Designing a minibinder against the methyltransferase RsmD

A valine at the very end of the target chain is the landmark of this site, offering a binder both a hydrophobic side chain and backbone groups that can hydrogen bond. It belongs to bacterial 16S rRNA (guanine(966)-N(2))-methyltransferase RsmD, and the binder is a helical protein of 70 residues. Every structure and outcome here comes from computation, with no affinity measured.

Target sequence: MRLTTGIYGGLYYSGKIPNNIRPTSDKTRQSIFNVLSNLVDFDNCICLDLCSGTGALGFESLSRGVSHVTLVDNSKKSCELASEIAKLFKIPKEDYSIICRDALKFVRDYSDESPKIDLIFCDPPYKVDVINPLLALLTEKDILNDSAIITLEYPKDMKLHIPTVFRSISHKTFGETQVEFIEIV

Starting binder: SERERIIAILKFERKQVKRIIMEIARILQAGKGPGGPVPPGSPEWKELEAALAELIKISLALFDEIQRLQ

Computed backbone of the complex, before any changes:
């Protein structure tokens, strides 16, 4: 895993990644952030990386100037790996949080006193529909800033049910993976 | 420039429209708002549904104008 651009650009993790943790490729991640650079002002941006795995998306967002990222994954191994990577990259502890929880439960319990979110990543395991419940939950909860972008990675055979208050502003395909960029209408 | 200033105004207006869209959506989902209950199918509920549809149209029109000017 190698960060591509920004203050941590070129930093590389070469350690063992368990087979059950699917990393987004460095090329796919670069393409995602090329799209986001046109949609998001990273300055003062608060990011939530759901089903974060290695934390590659969240750490790339920090490298590109995001102020804080919360990495959420229900796998203890993923959270430990993300912590190891953050330490190796010497990312200040105040710039990130690592939370070992179910993504939907985390979002449901997100405090009204917590900062509102500008950027969400969600790349769940192939066999579990986290995305459609997440979109419904985000309609219900007042946790998004007005300019928020929701970036979803999902398999080509999955159907998104986008609530009417959200819309897709961009869509990319990388082999069997679809990436959807969603805003508040 | 004048163009850049107009774009900034339109972006600010669209942010306010988005905030109202999400507030109305939450009221409709909860069946209640600041003035009390808003039961599904009530006159109040139907007015909010219609307002939401119009605000979505306004937001998308603002987006289109911003894109045209950029």
């Amino acid at each position: 895993m190698r960060l591509t651009t920004g203050i941590y650009g070129g930093l590389y993790y070469s350690g063992k990644i368990p087979n059950n943790i699917r990393p987004t490729s460095d090329k796919t991640r670069q393409s995602i952030f090329n799209v986001l650079s046109n949609l998001v002002d990273f300055d003062n941006c608060i990011c939530l990386d759901l089903c974060s795995g290695t934390g590659a998306l969240g750490f790339e967002s920090l490298s590109r100037g995001v102020s804080h990222v919360t990495l959420v994954d229900n796998s203890k191994k993923s959270c430990e790996l993300a912590s190891e990577i953050a330490k190796l990259f010497k990312i200040p502890k105040e710039d990130y949080s690592i939370i070992c929880r179910d993504a939907l439960k985390f979002v449901r319990d997100y405090s009204d006193e917590s900062p509102k979110i500008d950027l969400i990543f969600c790349d769940p395991p192939y066999k579990v529909d986290v995305i459609n419940p997440l979109l419904a939950l985000l309609t219900e909860k007042d946790i998004l800033n007005d300019s928020a972008i929701i970036t979803l990675e999902y398999p080509k055979d999955m159907k998104l049910h986008i609530p009417t208050v959200f819309r897709s502003i961009s869509h990319k395909t990388f082999g069997e993976t679809q990436v959807e960029f969603i805003e508040i209408v | 420039s004048e163009r850049e200033r107009i774009i900034a105004i339109l972006k600010f207006e669209r942010k306010q429209v988005k905030r109202i869209i999400m507030e109305i959506a939450r009221i409709l989902q909860a069946g209640k708002g600041p003035g009390g209950p808003v039961p599904p199918g009530s006159p109040e509920w139907k007015e909010l549904e219609a307002a939401l549809a119009e605000l979505i149209k306004i937001s998308l029109a603002l987006f289109d104008e911003i894109q045209r000017l950029q």

That valine, Val185, forms a hydrophobic patch with the target's Val165, Phe166 and Ile184. The site also includes the acidic Glu140, Asp142, Asp146 and Glu183, and the basic Arg167. The binder's first helix meets the patch and the acids, while its second lies against Val185 and Arg167. Below, residues numbered up to 70 are the binder's and higher numbers are the target's. Each variant is made from the running best and compared with it.

1. What does Phe12Ala/Lys15Arg/Ile20Gln, all in the first helix, do to the starting design? It gives a better predicted binder, which becomes the running best. Arg15 rests against the target's Asp146 as the lysine did, keeping a positive charge beside the acid. Positions 12 and 20 lose large hydrophobic groups but have no lasting target contact before or after. The contacts do not explain the gain, and no single replacement can claim it.

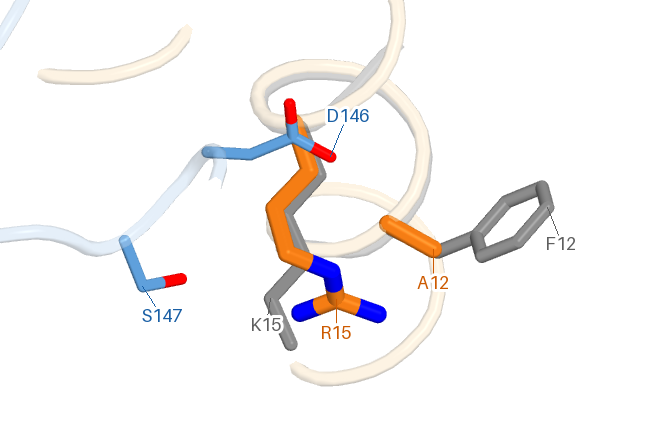
Lys15Arg and Phe12Ala are shown with Asp146 and Ser147, old side chains in gray, new ones in orange and target residues in blue. Dashes in these pictures mark polar contacts in a single prediction; the discussion ignores those that don't recur across predictions.

2. How does Arg19Glu/Ile21Leu/Leu52Lys fare? This is a far poorer predicted binder, with no reliable placement on the target. Arg19 had formed a salt bridge with Asp146, Ile21 had leaned on Val165, and Leu52 in the second helix had grazed that same valine. Facing an acid with another acid is a plausible cause, though the other replacements may contribute.

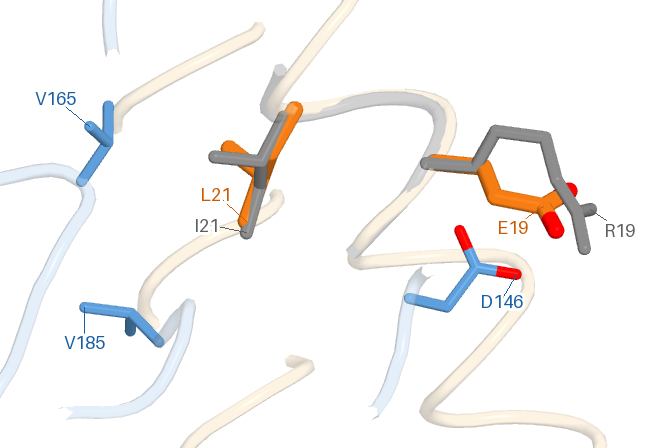
Ile21Leu and Arg19Glu are overlaid on the earlier pose beside the target's Asp146, Val165 and Val185.

3. What follows from Lys18Met/Arg26Ala/Ile56Ser? The variant is a much poorer predicted binder and has no convincing docked position. In the running best, Lys18 pairs with Glu183 and hydrogen bonds to the backbone of Ile184, Arg26 pairs with Asp142, and Ile56 touches Val185. Methionine and alanine cannot make salt bridges, and serine offers little hydrophobic surface, so any of these losses could matter.

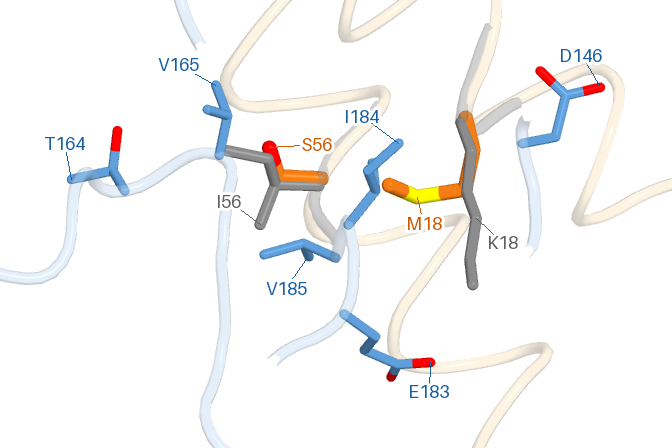
Lys18Met and Ile56Ser appear on the earlier pose near the target's Glu183, Ile184 and Val185.

4. Does Arg19Tyr/Arg26Leu/Gln29Met/Ser59Asp help or hurt? It makes a far poorer predicted binder, whose position is uncertain. The arginines had paired with Asp146 and Asp142, Gln29 had hydrogen bonded to Glu140, and Ser59 to the backbone of Val185. Removing positive charges while adding a negative one probably suits this acidic surface badly.

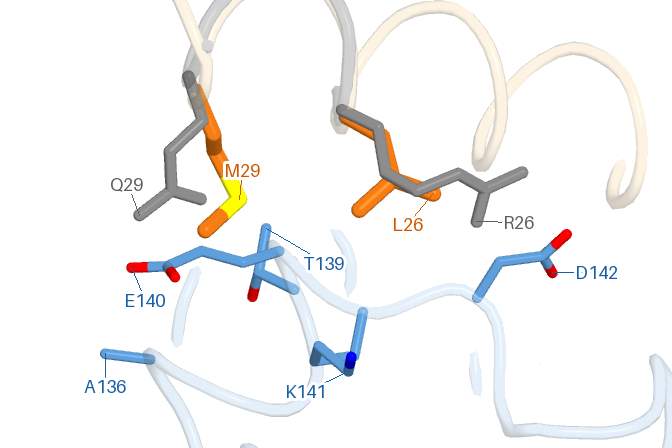
Gln29Met and Arg26Leu are laid onto the earlier pose by the target's Glu140, Lys141 and Asp142.

5. What happens with Phe63His alone, late in the second helix? The result is a poorer predicted binder. Phenylalanine lay against the target's Arg167, whereas histidine makes a hydrogen bond to it. Packing from the larger, less polar ring may be worth more than a bond for which water can compete.

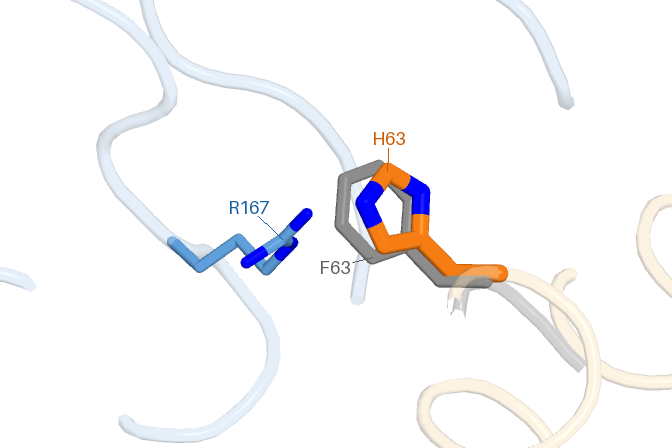
Phe63His is shown with the target's Arg167.

6. Where does Arg15Ile/Ile56Val/Ser59Arg/Leu60His lead? It leads to a much poorer predicted binder that cannot be placed with confidence. Arg15 had touched Asp146, while Ile56, Ser59 and Leu60 in the second helix had gathered around Val185, with Leu60 also reaching Arg167. A long arginine in place of serine could crowd the target's chain end, although this variant does not isolate that effect.

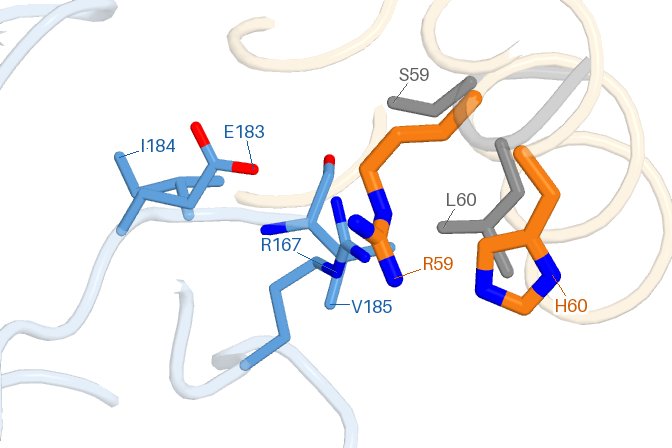
Ser59Arg and Leu60His are superimposed on the earlier pose with the target's Arg167, Glu183 and Val185.

7. And what of Gln29Val, toward the end of the first helix? This variant is a better predicted binder and is carried forward as the running best. Valine gives up glutamine's hydrogen bond to Glu140 but still rests against that residue, and the binder's Arg26 gains contact with Lys141. The bond appears dispensable, and a compact side chain may let the helix settle more comfortably against this part of the target.

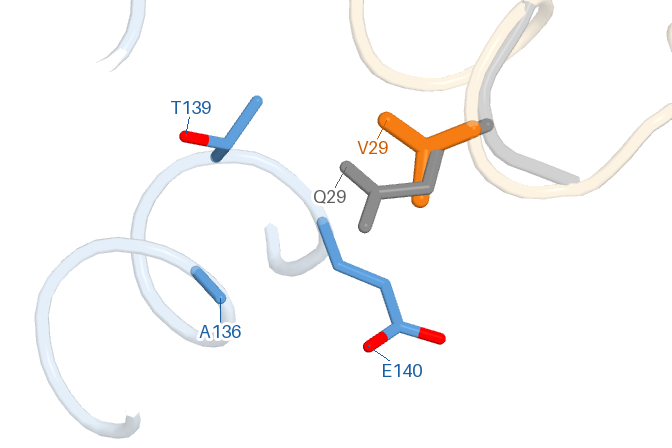
Gln29Val is shown beside the target's Ala136, Thr139 and Glu140.

8. How does Lys18Gln/Gln20Ile/Ile56Asp/Ser59Phe compare? It is a far poorer predicted binder, and no dependable complex emerges. Position 20, restored to isoleucine, had no regular target contact. Glutamine lacks the charge that Lys18 presented to Glu183, aspartate puts a charge where Ile56 met Val185, and phenylalanine lacks the hydroxyl with which Ser59 could bond to that valine's backbone. Each is a reasonable suspect.

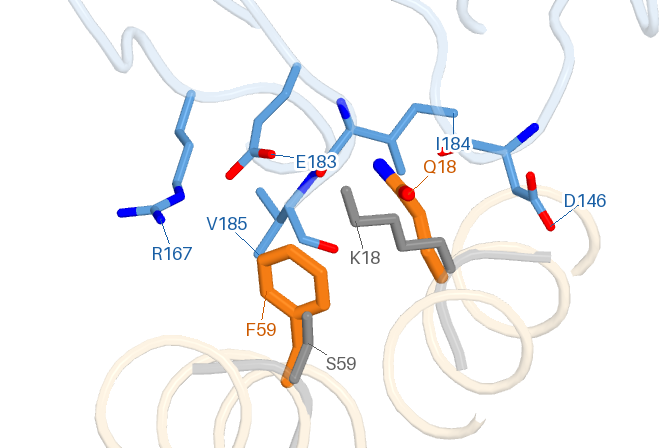
Lys18Gln and Ser59Phe are set on the earlier pose near the target's Glu183, Ile184 and Val185.

9. What comes of Lys18Gln/Met22Leu/Ile56Asp/Leu60Asp? A much poorer predicted binder results, with its placement unresolved. The salt bridge from Lys18 to Glu183 is no longer possible, and leucine reshapes the position where Met22 fitted among Thr139, Val165, Phe166 and Ile184. Aspartates replace hydrophobic neighbours of Val185, which is likely to be costly because charged groups resist being shielded from water.

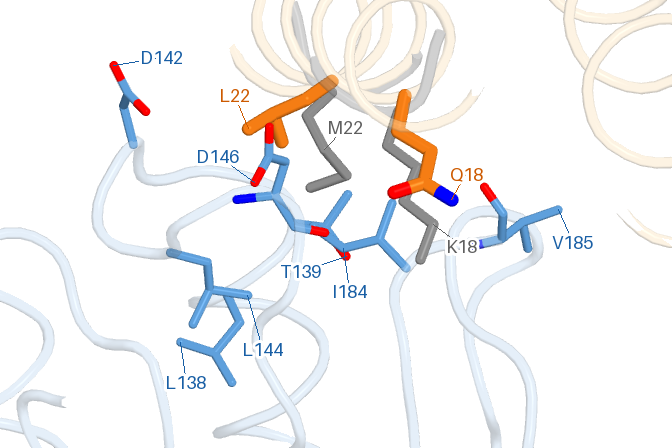
Met22Leu and Lys18Gln are overlaid on the earlier pose with the target's Thr139, Asp146, Ile184 and Val185.

10. Which way does Met22Leu/Val29Gln/Leu60Asp/Phe63Tyr move the design? It becomes a far poorer predicted binder, without a trustworthy pose. Val29Gln undoes the gain beside Glu140, while the other replacements alter the fit of Met22 on the hydrophobic patch and of Leu60 and Phe63 against Arg167. Aspartate at 60 might look like a partner for that arginine, but leucine also covered Val185, a job an acid probably does badly.

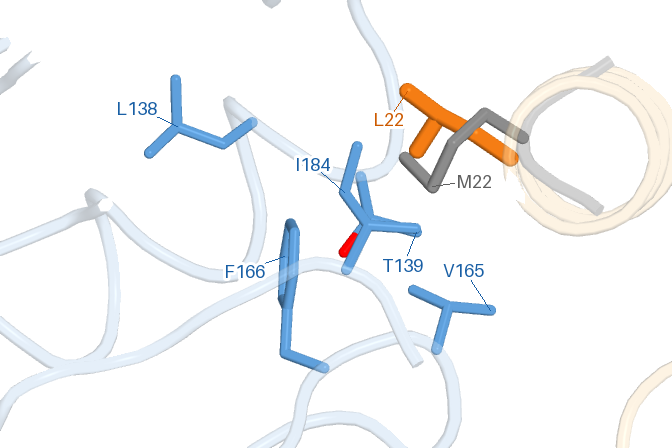
Met22Leu appears on the earlier pose among the target's Thr139, Val165, Phe166 and Ile184.

11. What is the effect of Lys18Phe/Arg19Tyr/Ile56Leu/Leu60Gln? The variant is a much poorer predicted binder and finds no clear seat on the target. Aromatic rings cannot reproduce the salt bridges from Lys18 to Glu183 and from Arg19 to Asp146. The side chains at 56 and 60, both against Val185, also change shape or polarity, so the cause may lie in either helix.

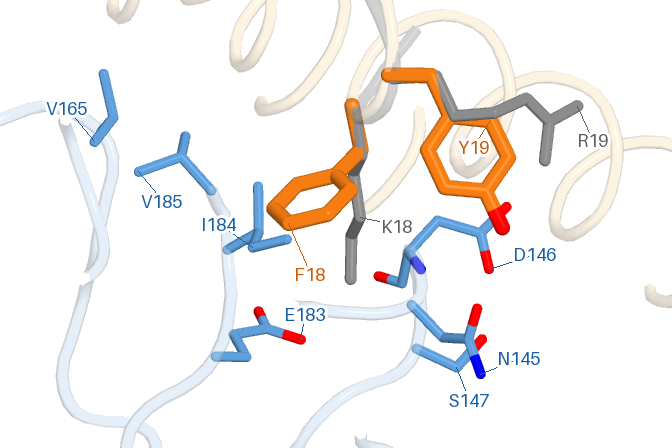
Lys18Phe and Arg19Tyr are laid onto the earlier pose by the target's Asp146, Glu183 and Ile184.

12. How does the design respond to Arg14Leu in the first helix? This one replacement yields a far poorer predicted binder, with no reliable docking. Arg14 sat close to the target's like-charged Arg167, so removing it might have seemed a relief, but it also formed a salt bridge with Glu183. That attraction seems to outweigh any repulsion.

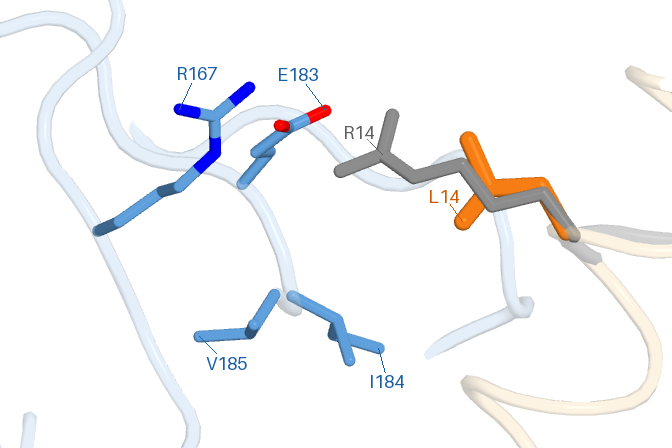
Arg14Leu is superimposed on the earlier pose near the target's Arg167 and Glu183.

13. What about Arg19Pro/Ile56Val/Leu60Phe? It is a much poorer predicted binder whose arrangement on the target is unclear. Proline removes the charge that paired with Asp146 and, lacking a backbone amide hydrogen, may also disrupt the first helix. The smaller valine and larger phenylalanine could disturb the fit around Val185, but their shares cannot be separated.

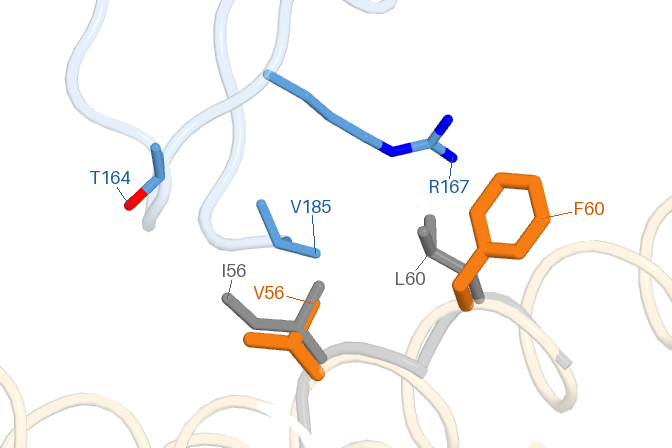
Leu60Phe and Ile56Val are set on the earlier pose with the target's Thr164, Arg167 and Val185.

14. How does Arg14Asn/Arg19His/Leu52Trp/Phe63Trp turn out? The outcome is a far poorer predicted binder with no settled pose. The arginines that paired with Glu183 and Asp146 are gone, and bulky tryptophans take over where Leu52 met Val165 and Phe63 met Arg167. Variant 12 suggests that losing Arg14 could be enough, so this says little about the tryptophans.

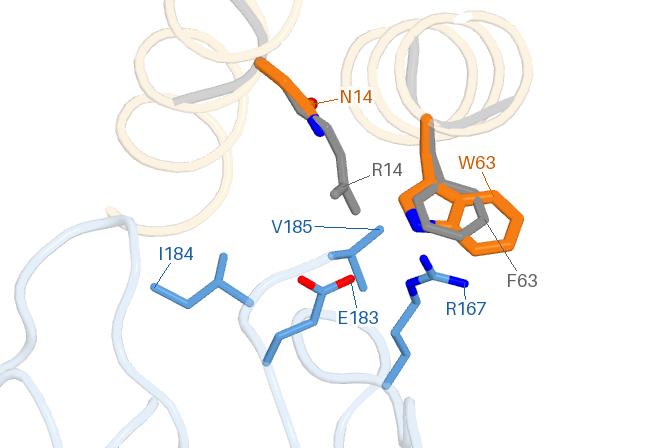
Phe63Trp and Arg14Asn appear on the earlier pose beside the target's Arg167 and Glu183.

15. What does Ser59Gly do by itself? It produces a poorer predicted binder. Serine touched Val185 and hydrogen bonded to its backbone, whereas glycine only brushes it. Elsewhere, Lys18 trades its backbone hydrogen bond from Ile184 to Asp146, and Ile56 gains contact with Thr164. The serine hydroxyl probably helps hold the binder in position at the target's chain end.

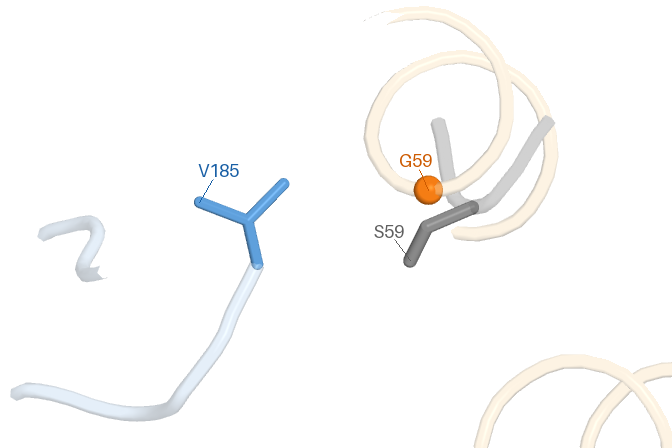
Ser59Gly is shown with the target's Val185.

16. And Ser59Phe, at the same position? This is a far poorer predicted binder, for which no credible complex is found. Like glycine, phenylalanine has no side-chain hydrogen bond to offer Val185, and it also needs far more room than serine. Crowding would account for the larger loss, and it fits the earlier variants with arginine or phenylalanine here.

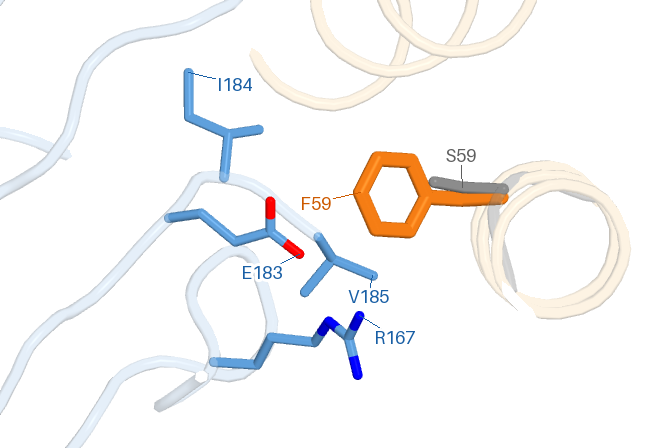
Ser59Phe is overlaid on the earlier pose near the target's Arg167, Ile184 and Val185.

17. What results from Ala25Arg in the first helix? The design becomes a much poorer predicted binder and loses its well-defined placement. Alanine only grazed Thr139 and Val165, but light contact need not mean spare room. Despite the site's many acids, arginine is probably too large here, or too polar beside the valine.

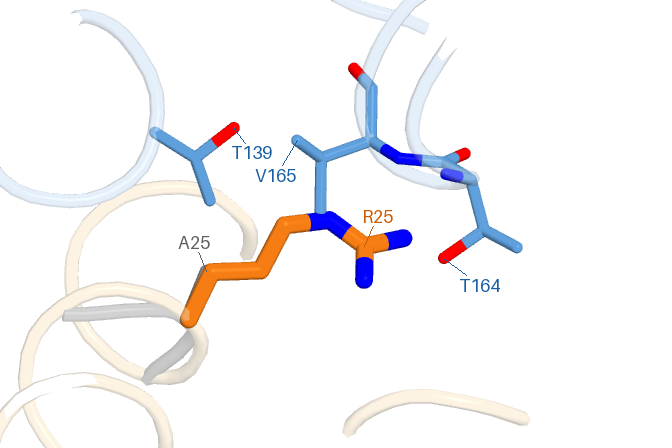
Ala25Arg is laid onto the earlier pose with the target's Thr139, Thr164 and Val165.

18. How does Ile6Arg/Ala25Gly/Trp45Phe/Ile56Met fare? It is a better predicted binder and takes over as the running best. Met56 keeps isoleucine's contact with Val185 and also reaches Thr164, while Gly25 skims Thr139 and Val165 as alanine did. Positions 6 and 45 make no persistent target contact in either design, and Arg26 loses touch with Lys141. Methionine's flexible reach is a possible explanation, but no variant tests it alone.

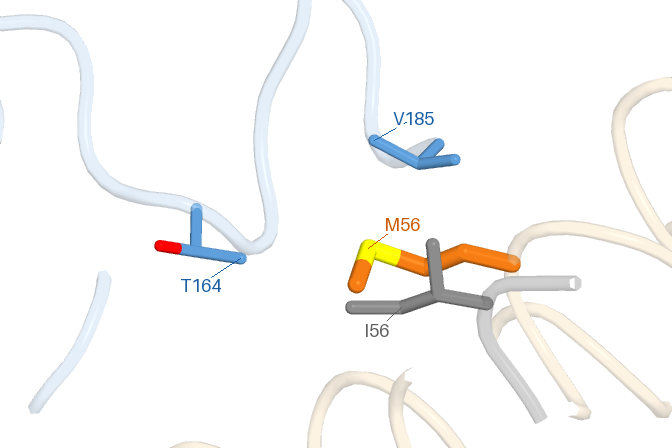
Ile56Met is shown beside the target's Thr164 and Val185.

The best design overall is variant 18, which also carries the replacements of variants 1 and 7. It is a far better predicted binder than the start, and its interface is modelled with confidence.

Final binder: SERERRIAILKAERRQVKRQIMEIGRILVAGKGPGGPVPPGSPEFKELEAALAELMKISLALFDEIQRLQ

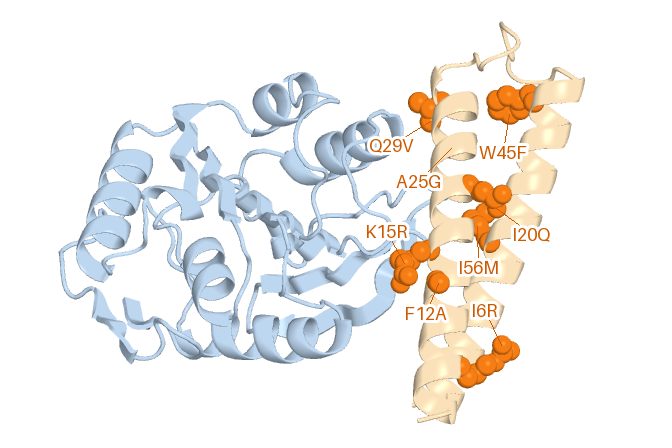
The whole final complex is shown with the target in pale blue, the binder in pale orange and side chains that differ from the start as orange spheres.

Along the binder's first helix, the predictions favor positive side chains facing the target's acids: Arg14 and Lys18 at Glu183, Arg15 and Arg19 at Asp146, and Arg26 at Asp142. The evidence is clearest for Arg14, since the others changed only in combination. The favored design also keeps hydrophobic Ile21 and Met22 on the patch around Val165, a very small residue at 25, and valine in preference to glutamine at 29.

On the second helix, the predictions favor a small hydrogen-bonding serine at 59 for the backbone of Val185, with hydrophobic Met56 and Leu60 around that valine. Phenylalanine is preferred to histidine at 63, where it meets Arg167 in earlier designs and Ile169 in the final one. They argue against bulk at 25 or 59 and, less directly, against stripping away the salt bridges or putting acidic and other polar side chains at 56 and 60.